A tyrosine on one helix of an archaeal transaldolase offers a binder two things at once: an aromatic ring to lean against and a hydroxyl for hydrogen bonding. Around it, the target mixes hydrophobic side chains with charged and polar ones.

The target sequence is: MKYLIDTADVNEIRKWKYYVEGVTTNPILLNKINIKSFLEEMDGIKENFNVFIQVHTLKEYDDLVLIKRTLHLKNNIIAKIPLMYSQGYELLKKIKEIYKYNSQMLIPITGTITYDLIQLHQAFELGCDYCIVLIHKNENPLFLEEALKLRKTNSNYNKTKLIGASFRTKDEINRALLSGIQYATLSPKTFKLIFNNEQTNKDWREIYGN

The starting design, a helical minibinder of 76 residues, is: GLEEIARQIDEAKTMDELRRLNSGLMRRFDRHVYLLHRSGDPEKKKRYEEMAAALFELLVKAHTRMVEVEEEERRQ

The two are predicted to dock like this:
Amino acid sequence: MKYLIDTADVNEIRKWKYYVEGVTTNPILLNKINIKSFLEEMDGIKENFNVFIQVHTLKEYDDLVLIKRTLHLKNNIIAKIPLMYSQGYELLKKIKEIYKYNSQMLIPITGTITYDLIQLHQAFELGCDYCIVLIHKNENPLFLEEALKLRKTNSNYNKTKLIGASFRTKDEINRALLSGIQYATLSPKTFKLIFNNEQTNKDWREIYGN
Amino acid sequence: GLEEIARQIDEAKTMDELRRLNSGLMRRFDRHVYLLHRSGDPEKKKRYEEMAAALFELLVKAHTRMVEVEEEERRQ
Repeated sequence: MKYLIDTADVNEIRKWKYYVEGVTTNPILLNKINIKSFLEEMDGIKENFNVFIQVHTLKEYDDLVLIKRTLHLKNNIIAKIPLMYSQGYELLKKIKEIYKYNSQMLIPITGTITYDLIQLHQAFELGCDYCIVLIHKNENPLFLEEALKLRKTNSNYNKTKLIGASFRTKDEINRALLSGIQYATLSPKTFKLIFNNEQTNKDWREIYGN
Repeated sequence: GLEEIARQIDEAKTMDELRRLNSGLMRRFDRHVYLLHRSGDPEKKKRYEEMAAALFELLVKAHTRMVEVEEEERRQ
């Protein structure tokens, strides 16, 4: 399992950059920050990151494609599309249909805000490159394991990498580590929480204080 | 100009017409991206970027029209 950081705060991204393979954002995290400017600033922090940007319309997706084609960015742009009926599924189909004539322009696509196996099945069938699955307080307590099981039912689904999200506790992260899920995206707050062990800190203080 | 290309896309009846328009648009787009990256003059860079954005809009328009024409050809 590899980590992503869920933030648009560049100071937090700098702090955690050696622990993560990329950054997930959303409109709330970006808080009207210009996406082009954010992507350019990321070039000053690290290279070869996967940077996930949420889009809701074909125009917003097209704008990301244009940014990728006109800027020499050092990081990868990945689009996120909320899997809501019917707009999210229709947007996914439309992007795939329109860009088939110039597939080299296609940005990788992530299905996101996925709470159930039916949404995930559609992400697989529509050929998403990633799917973000929400873990904390999911109505299905086995959703993480069942998501991985569903992915294994068809070899065509292997191309879709799963990203666990909404983690709140160390136990949830341990469950993800043991599951074999490809990625987990964590808030900066969650990183601070899980990268500490109180017994380790206590043992270190006892050694140092001696 | 670009308005004439937009009209040609709207009026195209065959995939061959649209493939030619798409190929021409792709060459112009790639050239303006190349000039954008090579120019040191801020005013020229802005012109190249604006033209690249306008050409990209026409590319998406052509792709959209290709979907429509392909579907029409399949029905006949």

Nobody has measured binding here, so every structure and outcome below is a computed prediction.

That tyrosine is target Y101, and it meets binder M15, M66 and E70. Nearby, binder N22 and H63 hydrogen-bond to target N102. Binder F29 and F56 cover target L66 and M105, while binder D30, E49 and E70 form salt bridges with target R69, K36 and K100, respectively. Each step alters the current lead, which begins as the starting design.

## Step 1: Q8R

The swap Q8R, in binder helix 1, leaves predicted affinity essentially unchanged. Neither glutamine nor arginine makes lasting contact with the target, which probably explains why the added charge matters so little. The current lead keeps Q8.

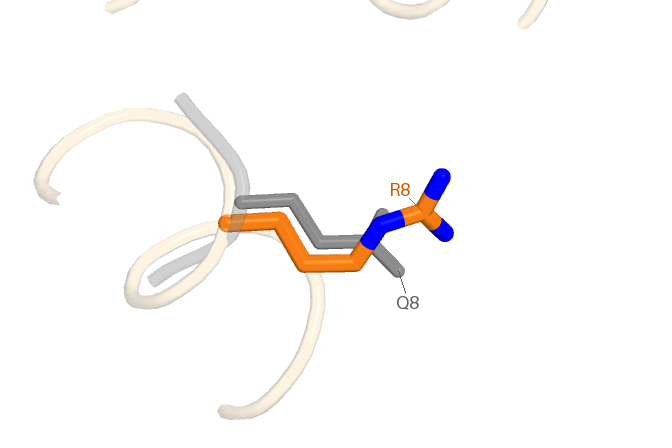
Q8R, with the old side chain in gray and the new one in orange; target residues, blue in these close-ups, are too distant to appear. Throughout, dashed lines are the polar contacts of just the one model drawn; some don't hold up in repeat predictions, and the text doesn't count them.

## Step 2: L59V and H63K

With L59V and H63K in helix 3, predicted affinity falls. Valine loses the leucine's faint touch on target M105. Lysine still lies against target I98 and N102, but lacks the histidine's hydrogen bond to N102. A charge beside hydrophobic I98 may be costly, though the two effects cannot be separated. Both swaps are dropped.

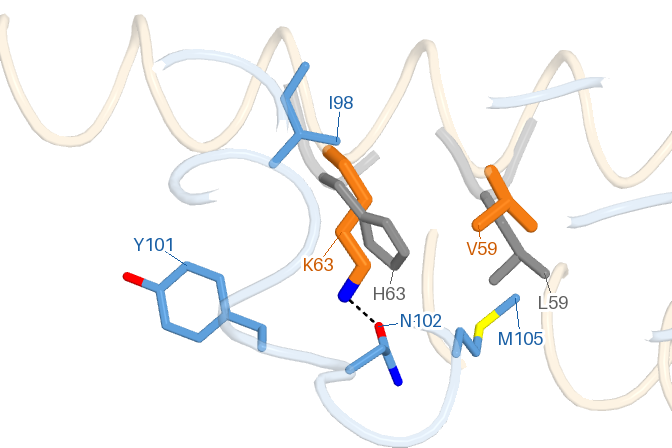
H63K and L59V beside target I98, Y101, N102 and M105.

## Step 3: L59Y

On its own, L59Y is predicted to destabilize the complex. The tyrosine rests against target N102 and hydrogen-bonds to it, while binder N22 loses its bond there and binder H63 gains one to the backbone of target I98. The larger ring may crowd this spot, but the contacts give no clear cause. L59 stays.

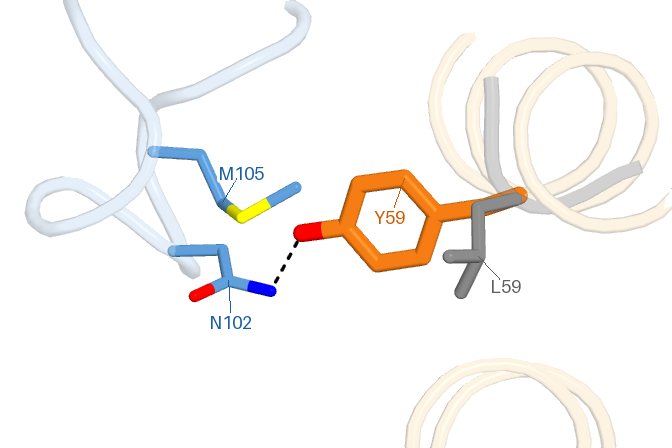
L59Y with target N102 and M105.

## Step 4: N22K and E57K

Pairing N22K in helix 2 with E57K in helix 3 is predicted to be tolerated, without a gain. K22 bonds to the backbone of target Y101 instead of to N102, and position 57 has no persistent partner either way. Binder H63 also loses its bond to N102 and picks up contact with Y101. The hydrogen bonds to N102 therefore look replaceable. The current lead is unchanged.

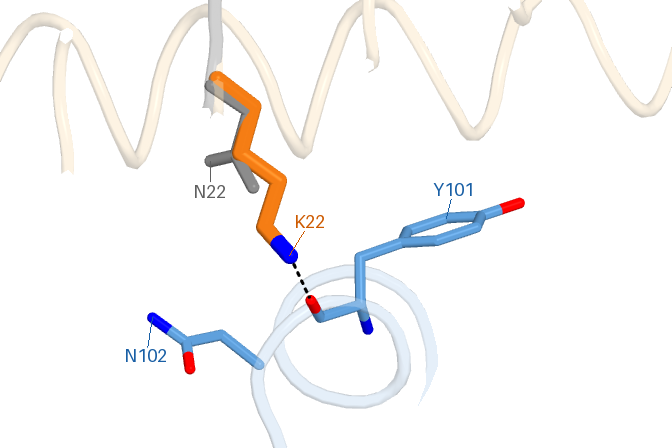
N22K next to target Y101 and N102.

## Step 5: F29H

Predicted affinity rises with F29H, in helix 2. The phenylalanine lies against target L66, R69 and M105, whereas the histidine concentrates on R69, both touching it and hydrogen-bonding to it. An unprotonated ring nitrogen can accept a hydrogen bond from arginine, something phenylalanine cannot do, and that plausibly explains the gain.

Elsewhere, binder A53 now meets target L66 and binder H63 meets target Y101, while binder H37 stops resting on target H72. This variant becomes the current lead.

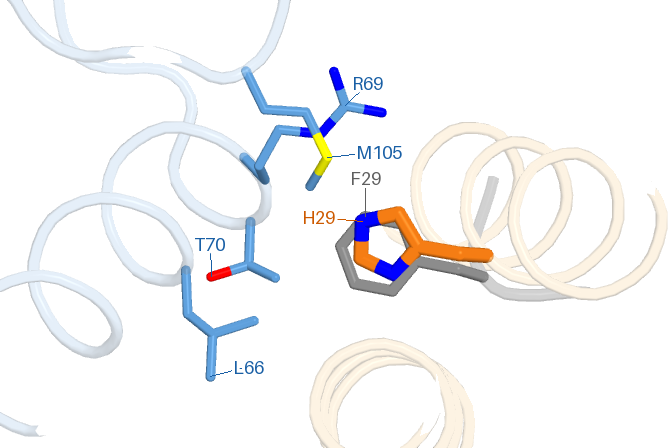
F29H among target L66, R69, T70 and M105.

## Step 6: A52W and L59R

The helix 3 swaps A52W and L59R are predicted to be severely damaging. In the current lead, A52 only grazes target L66 and T70, and L59 grazes target N102. The variant cannot be placed reliably on the target, so its contacts are unknown. There may be too little room for one or both larger side chains. Neither is kept.

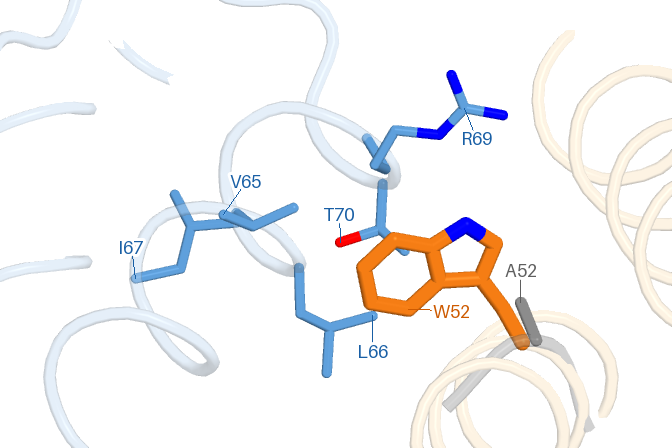
A52W, laid onto the earlier design's pose, near target V65, L66, I67, R69 and T70.

## Step 7: H29Y and E49D

Combining H29Y in helix 2 with E49D in helix 3 makes predicted affinity fall sharply. These swaps alter the residue bonded to target R69 and the one bridged to target K36, and no trustworthy arrangement of the complex emerges. Tyrosine may be too bulky, or aspartate too short to reach the lysine. The current lead stands.

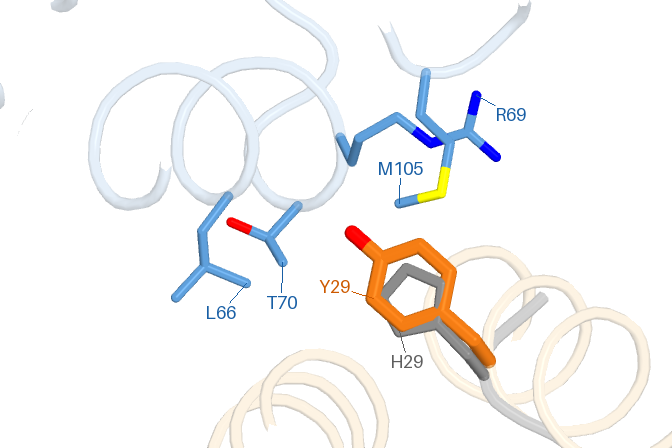
H29Y with target L66, R69, T70 and M105.

## Step 8: E49M and M66E

A binder with E49M and M66E, both in helix 3, is predicted to bind far more weakly. The first swap removes the charge that pairs with target K36, and the second puts a charge where methionine lies against target Y101. Either could hurt, but the variant's position is too uncertain to tell. Both are discarded.

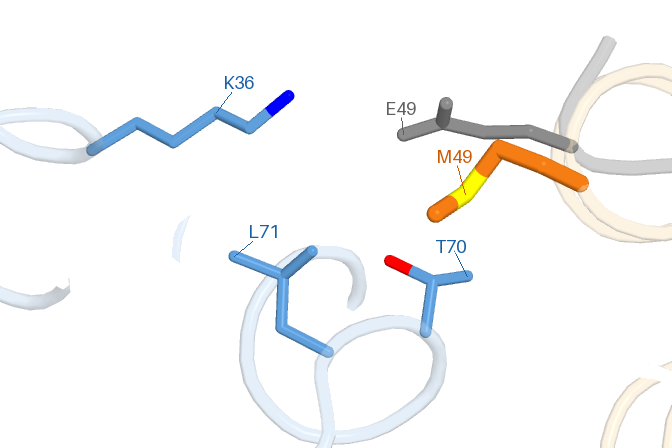
E49M near target K36, T70 and L71.

## Step 9: A53E and M66D

Together, A53E and M66D in helix 3 are predicted to destabilize the complex greatly. The original residues make nonpolar contacts, A53 with target L66 and M66 with target Y101. No dependable binding geometry remains. Burying a carboxylate without a partner costs favorable interactions with water, a plausible problem at either position. Neither swap goes forward.

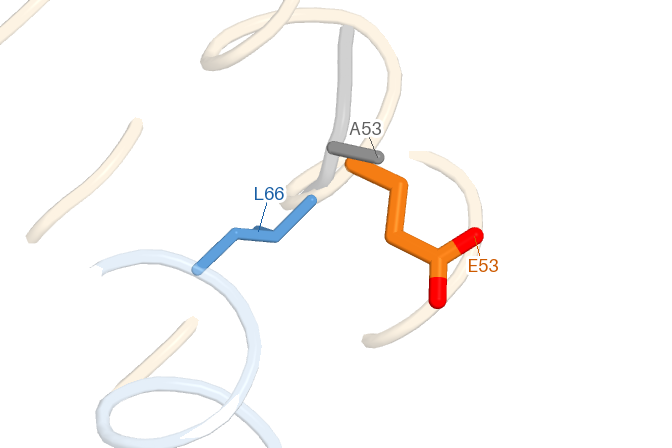
A53E beside target L66.

## Step 10: H29Y and M66F

Predicted affinity decreases steeply with H29Y and M66F. The current lead uses these positions to engage target R69 and Y101, and the variant yields no credible placement to compare. Because H29Y also features in step 7, suspicion falls on the tyrosine, although neither step tests it alone. H29 and M66 remain.

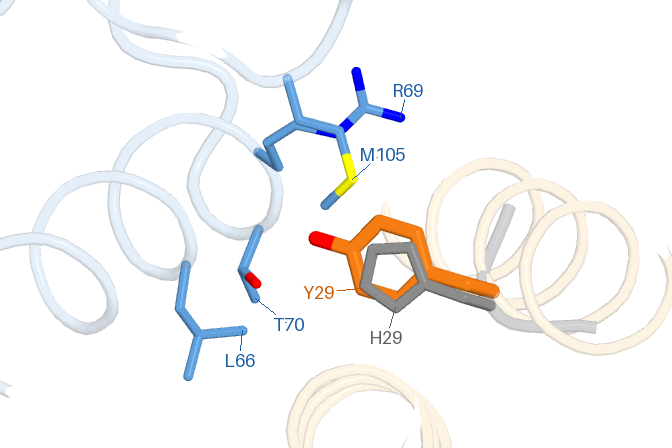
H29Y shown against target L66, R69, T70 and M105.

## Step 11: M26D

The single swap M26D, in helix 2, is predicted to be damaging. It trades methionine's contact with target M105 for a salt bridge to target R69. Binder V33 and H37 gain contacts along target T70 to H72, but binder L36, A53 and H63 lose theirs with target T70, L66 and Y101, respectively. In this design, the new charge pair apparently fails to repay the lost packing, and the swap is dropped.

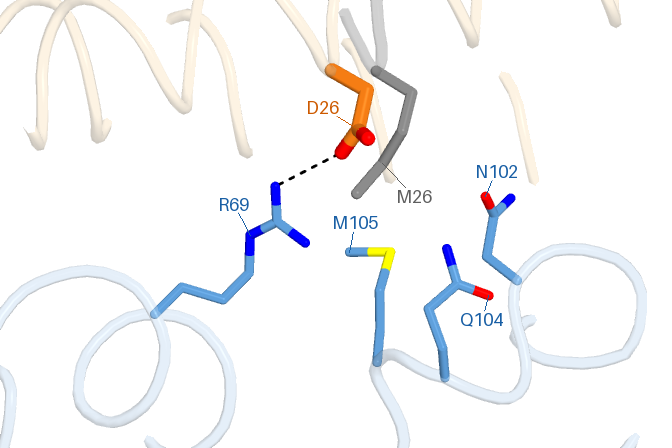
M26D among target R69, N102, Q104 and M105.

## Step 12: A53M

With A53M in helix 3, the design is predicted to bind more weakly. Methionine touches target L66 just as alanine does, finding no new partner, and binder H63 loses contact with target Y101. The extra bulk may nudge the helix out of position. The current lead keeps its alanine.

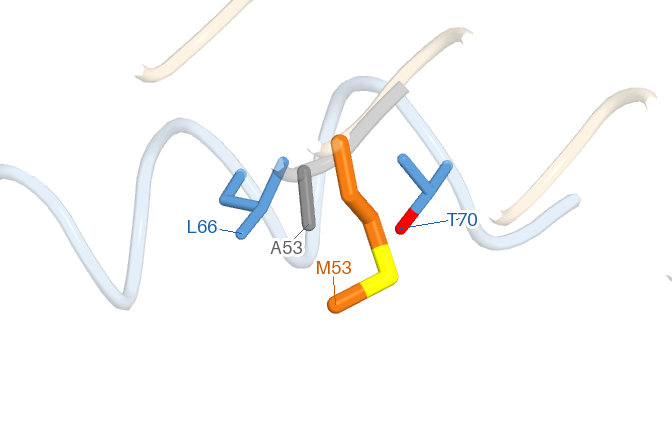
A53M next to target L66 and T70.

## Step 13: H37L and E70W

Introducing H37L in helix 2 and E70W in helix 3 brings a large fall in predicted affinity. Leucine's side chain cannot reproduce the histidine's hydrogen bond to the backbone of target T70. Tryptophan lacks the carboxylate that pairs with target K100 and bonds to Y101. Either loss could matter, but the modelled complex is too uncertain to show which. Both swaps are set aside.

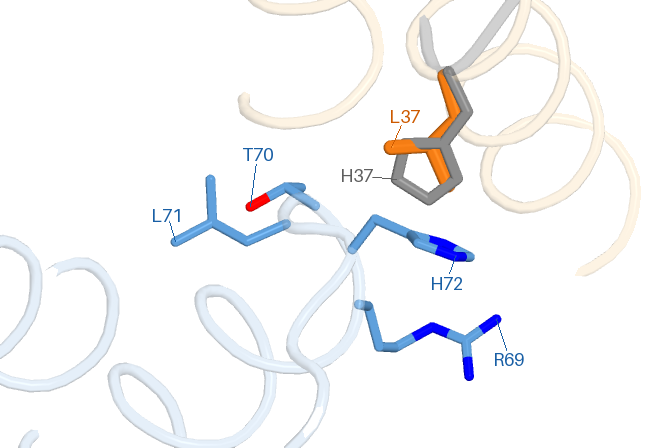
H37L near target R69, T70, L71 and H72.

## Step 14: H63M and E70D

The helix 3 pair H63M and E70D is predicted to be advantageous. Methionine gives up the histidine's hydrogen bond to target N102 and its contact with Y101. It still touches I98 and N102, and now reaches target Y99 and M105. Aspartate preserves both the salt bridge to target K100 and the bond to Y101.

Binder N22 adds a bond to the Y101 backbone, while binder R74 comes near the similarly charged K100. A flexible, nonpolar side chain plausibly suits the largely hydrophobic surroundings of position 63, but neither swap can claim the gain alone. Both join F29H in the current lead.

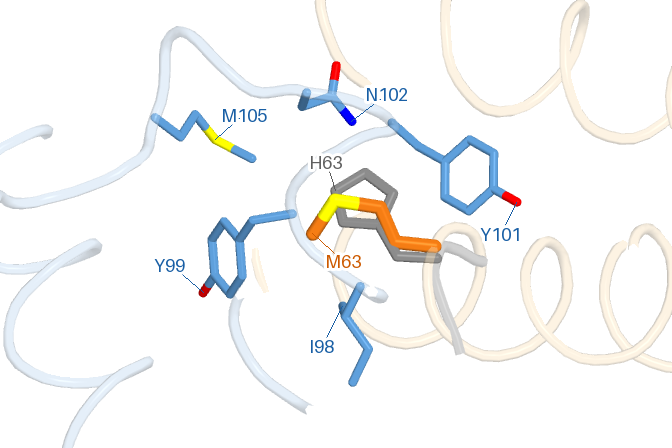
H63M among target I98, Y99, Y101, N102 and M105.

## Step 15: M26F and D30E

Predicted affinity holds about steady with M26F and D30E in helix 2. Phenylalanine covers target Q104 and M105 as methionine does, glutamate maintains the salt bridge to target R69, and binder L59 settles against M105. Each replacement seems to do the old residue's job, and the current lead stays as it is.

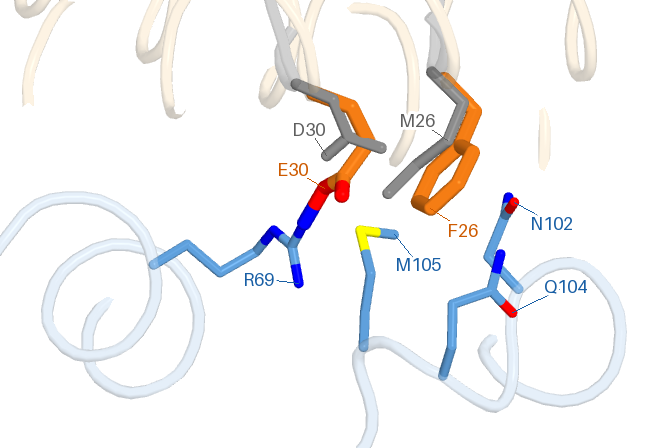
M26F and D30E with target R69, N102, Q104 and M105.

## Step 16: N22A and M26D

The helix 2 swaps N22A and M26D are predicted to be tolerated, with little net change. Alanine forfeits the hydrogen bonds to target Y101 and N102, and aspartate leaves target Q104 and M105 for a salt bridge with R69. Binder V33 replaces L36 against target T70, and binder M63 loses touch with N102. Binder F56 gains contact with R69, as does binder L59 with M105.

Why M26D comes with a penalty in step 11 and none here is unclear, since both the accompanying swap and the current lead differ. Neither swap is adopted.

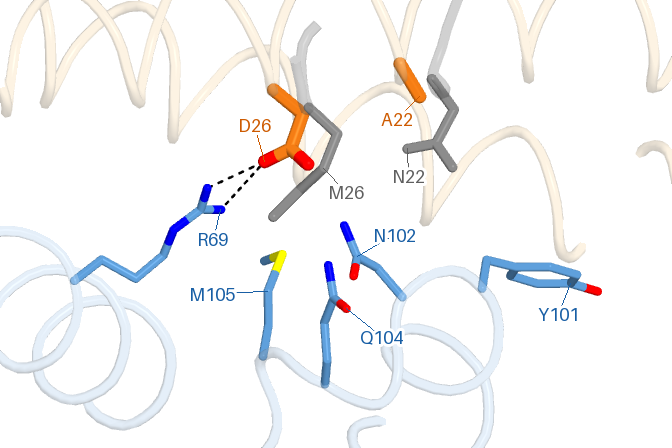
M26D and N22A near target R69, Y101, N102, Q104 and M105.

## Step 17: N22Q and V60I

With N22Q in helix 2 and V60I in helix 3, the design is predicted to bind about as tightly as before. Glutamine retains the bond to the backbone of target Y101 but loses the one to N102. Isoleucine stays against target D62 and extends to Y99, and binder L59 meets target M105. These changes may be minor or may cancel out. The current lead carries on without them.

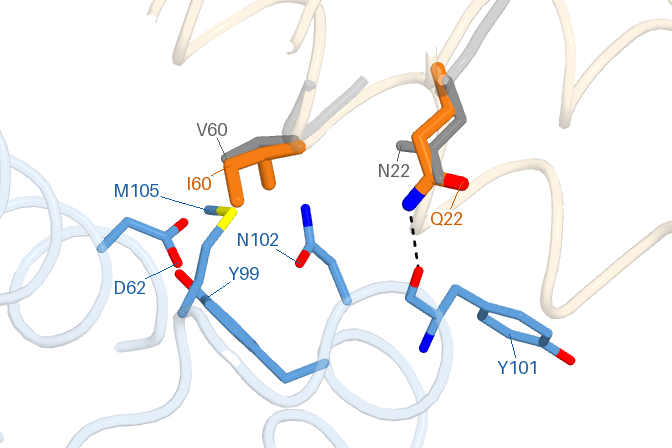
V60I and N22Q with target D62, Y99, Y101, N102 and M105.

## Step 18: V33Y and T64F

Predicted affinity decreases greatly with V33Y in helix 2 and T64F in helix 3. Valine touches target R69, while tyrosine also reaches T70 and H72, hydrogen-bonding to the latter. Threonine only skims target I98, while phenylalanine presses on it and on target L58. Binder V60 loses contact with target D62. The added contacts do not explain the decline, though the bulky rings might disturb how the helices sit. Both swaps are rejected.

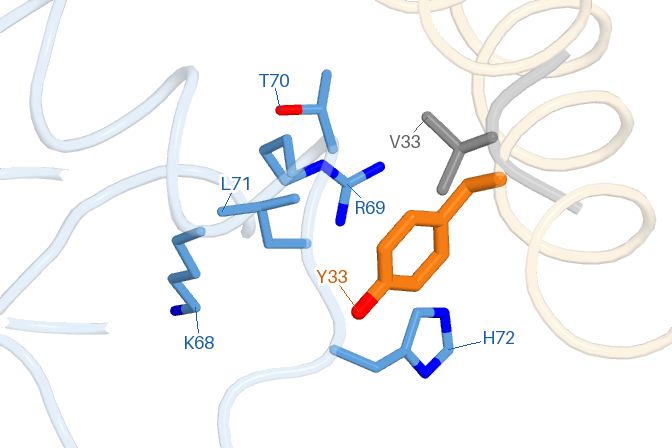
V33Y beside target K68, R69, T70, L71 and H72.

## The resulting design

The best design carries F29H, H63M and E70D, and is predicted to bind far more tightly than the start, with a confidently modelled interface.

Its sequence is: GLEEIARQIDEAKTMDELRRLNSGLMRRHDRHVYLLHRSGDPEKKKRYEEMAAALFELLVKAMTRMVEVDEEERRQ

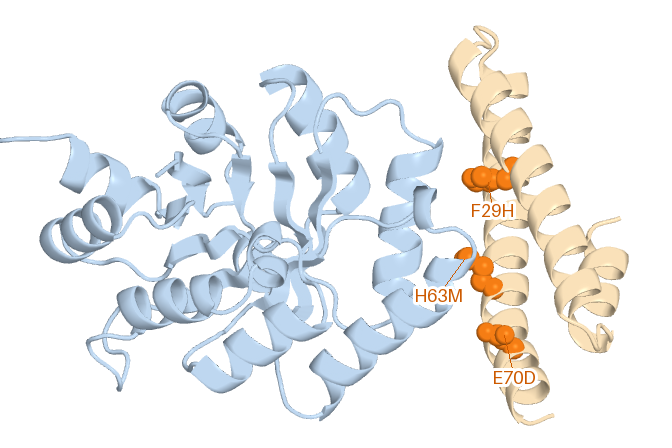
The whole final complex, with the target in pale blue, the binder in pale orange and the side chains changed by F29H, H63M and E70D as orange spheres.

## What this target wants

The predictions favor a hydrophobic center carried by binder helices 2 and 3. Binder F56 covers target V65, L66 and M105, binder M63 lies against target I98 and Y99, and binder M15, M66 and V67 gather around target Y101. Alanine is preferred to methionine at binder position 53.

Around that center, they favor matched polar partners. Histidine at binder position 29, facing target R69, is the one gain traced to a single swap. Acidic residues at binder positions 30, 49 and 70 pair with target R69, K36 and K100, with either aspartate or glutamate serving at 30 and 70. Binder H37 supplies a bond to the backbone of target T70. Binder positions 8, 22 and 57 appear forgiving, while position 26 seems to depend on context.

The predictions argue against replacing binder L59. With less certainty, because the swaps come in pairs, they also disfavor tyrosine at 29, large rings at 33, 52, 64 or 70, charges at 53, 63 or 66, and giving up H37, E49 or M66. On this surface, added bulk and extra contacts do not reliably raise predicted affinity.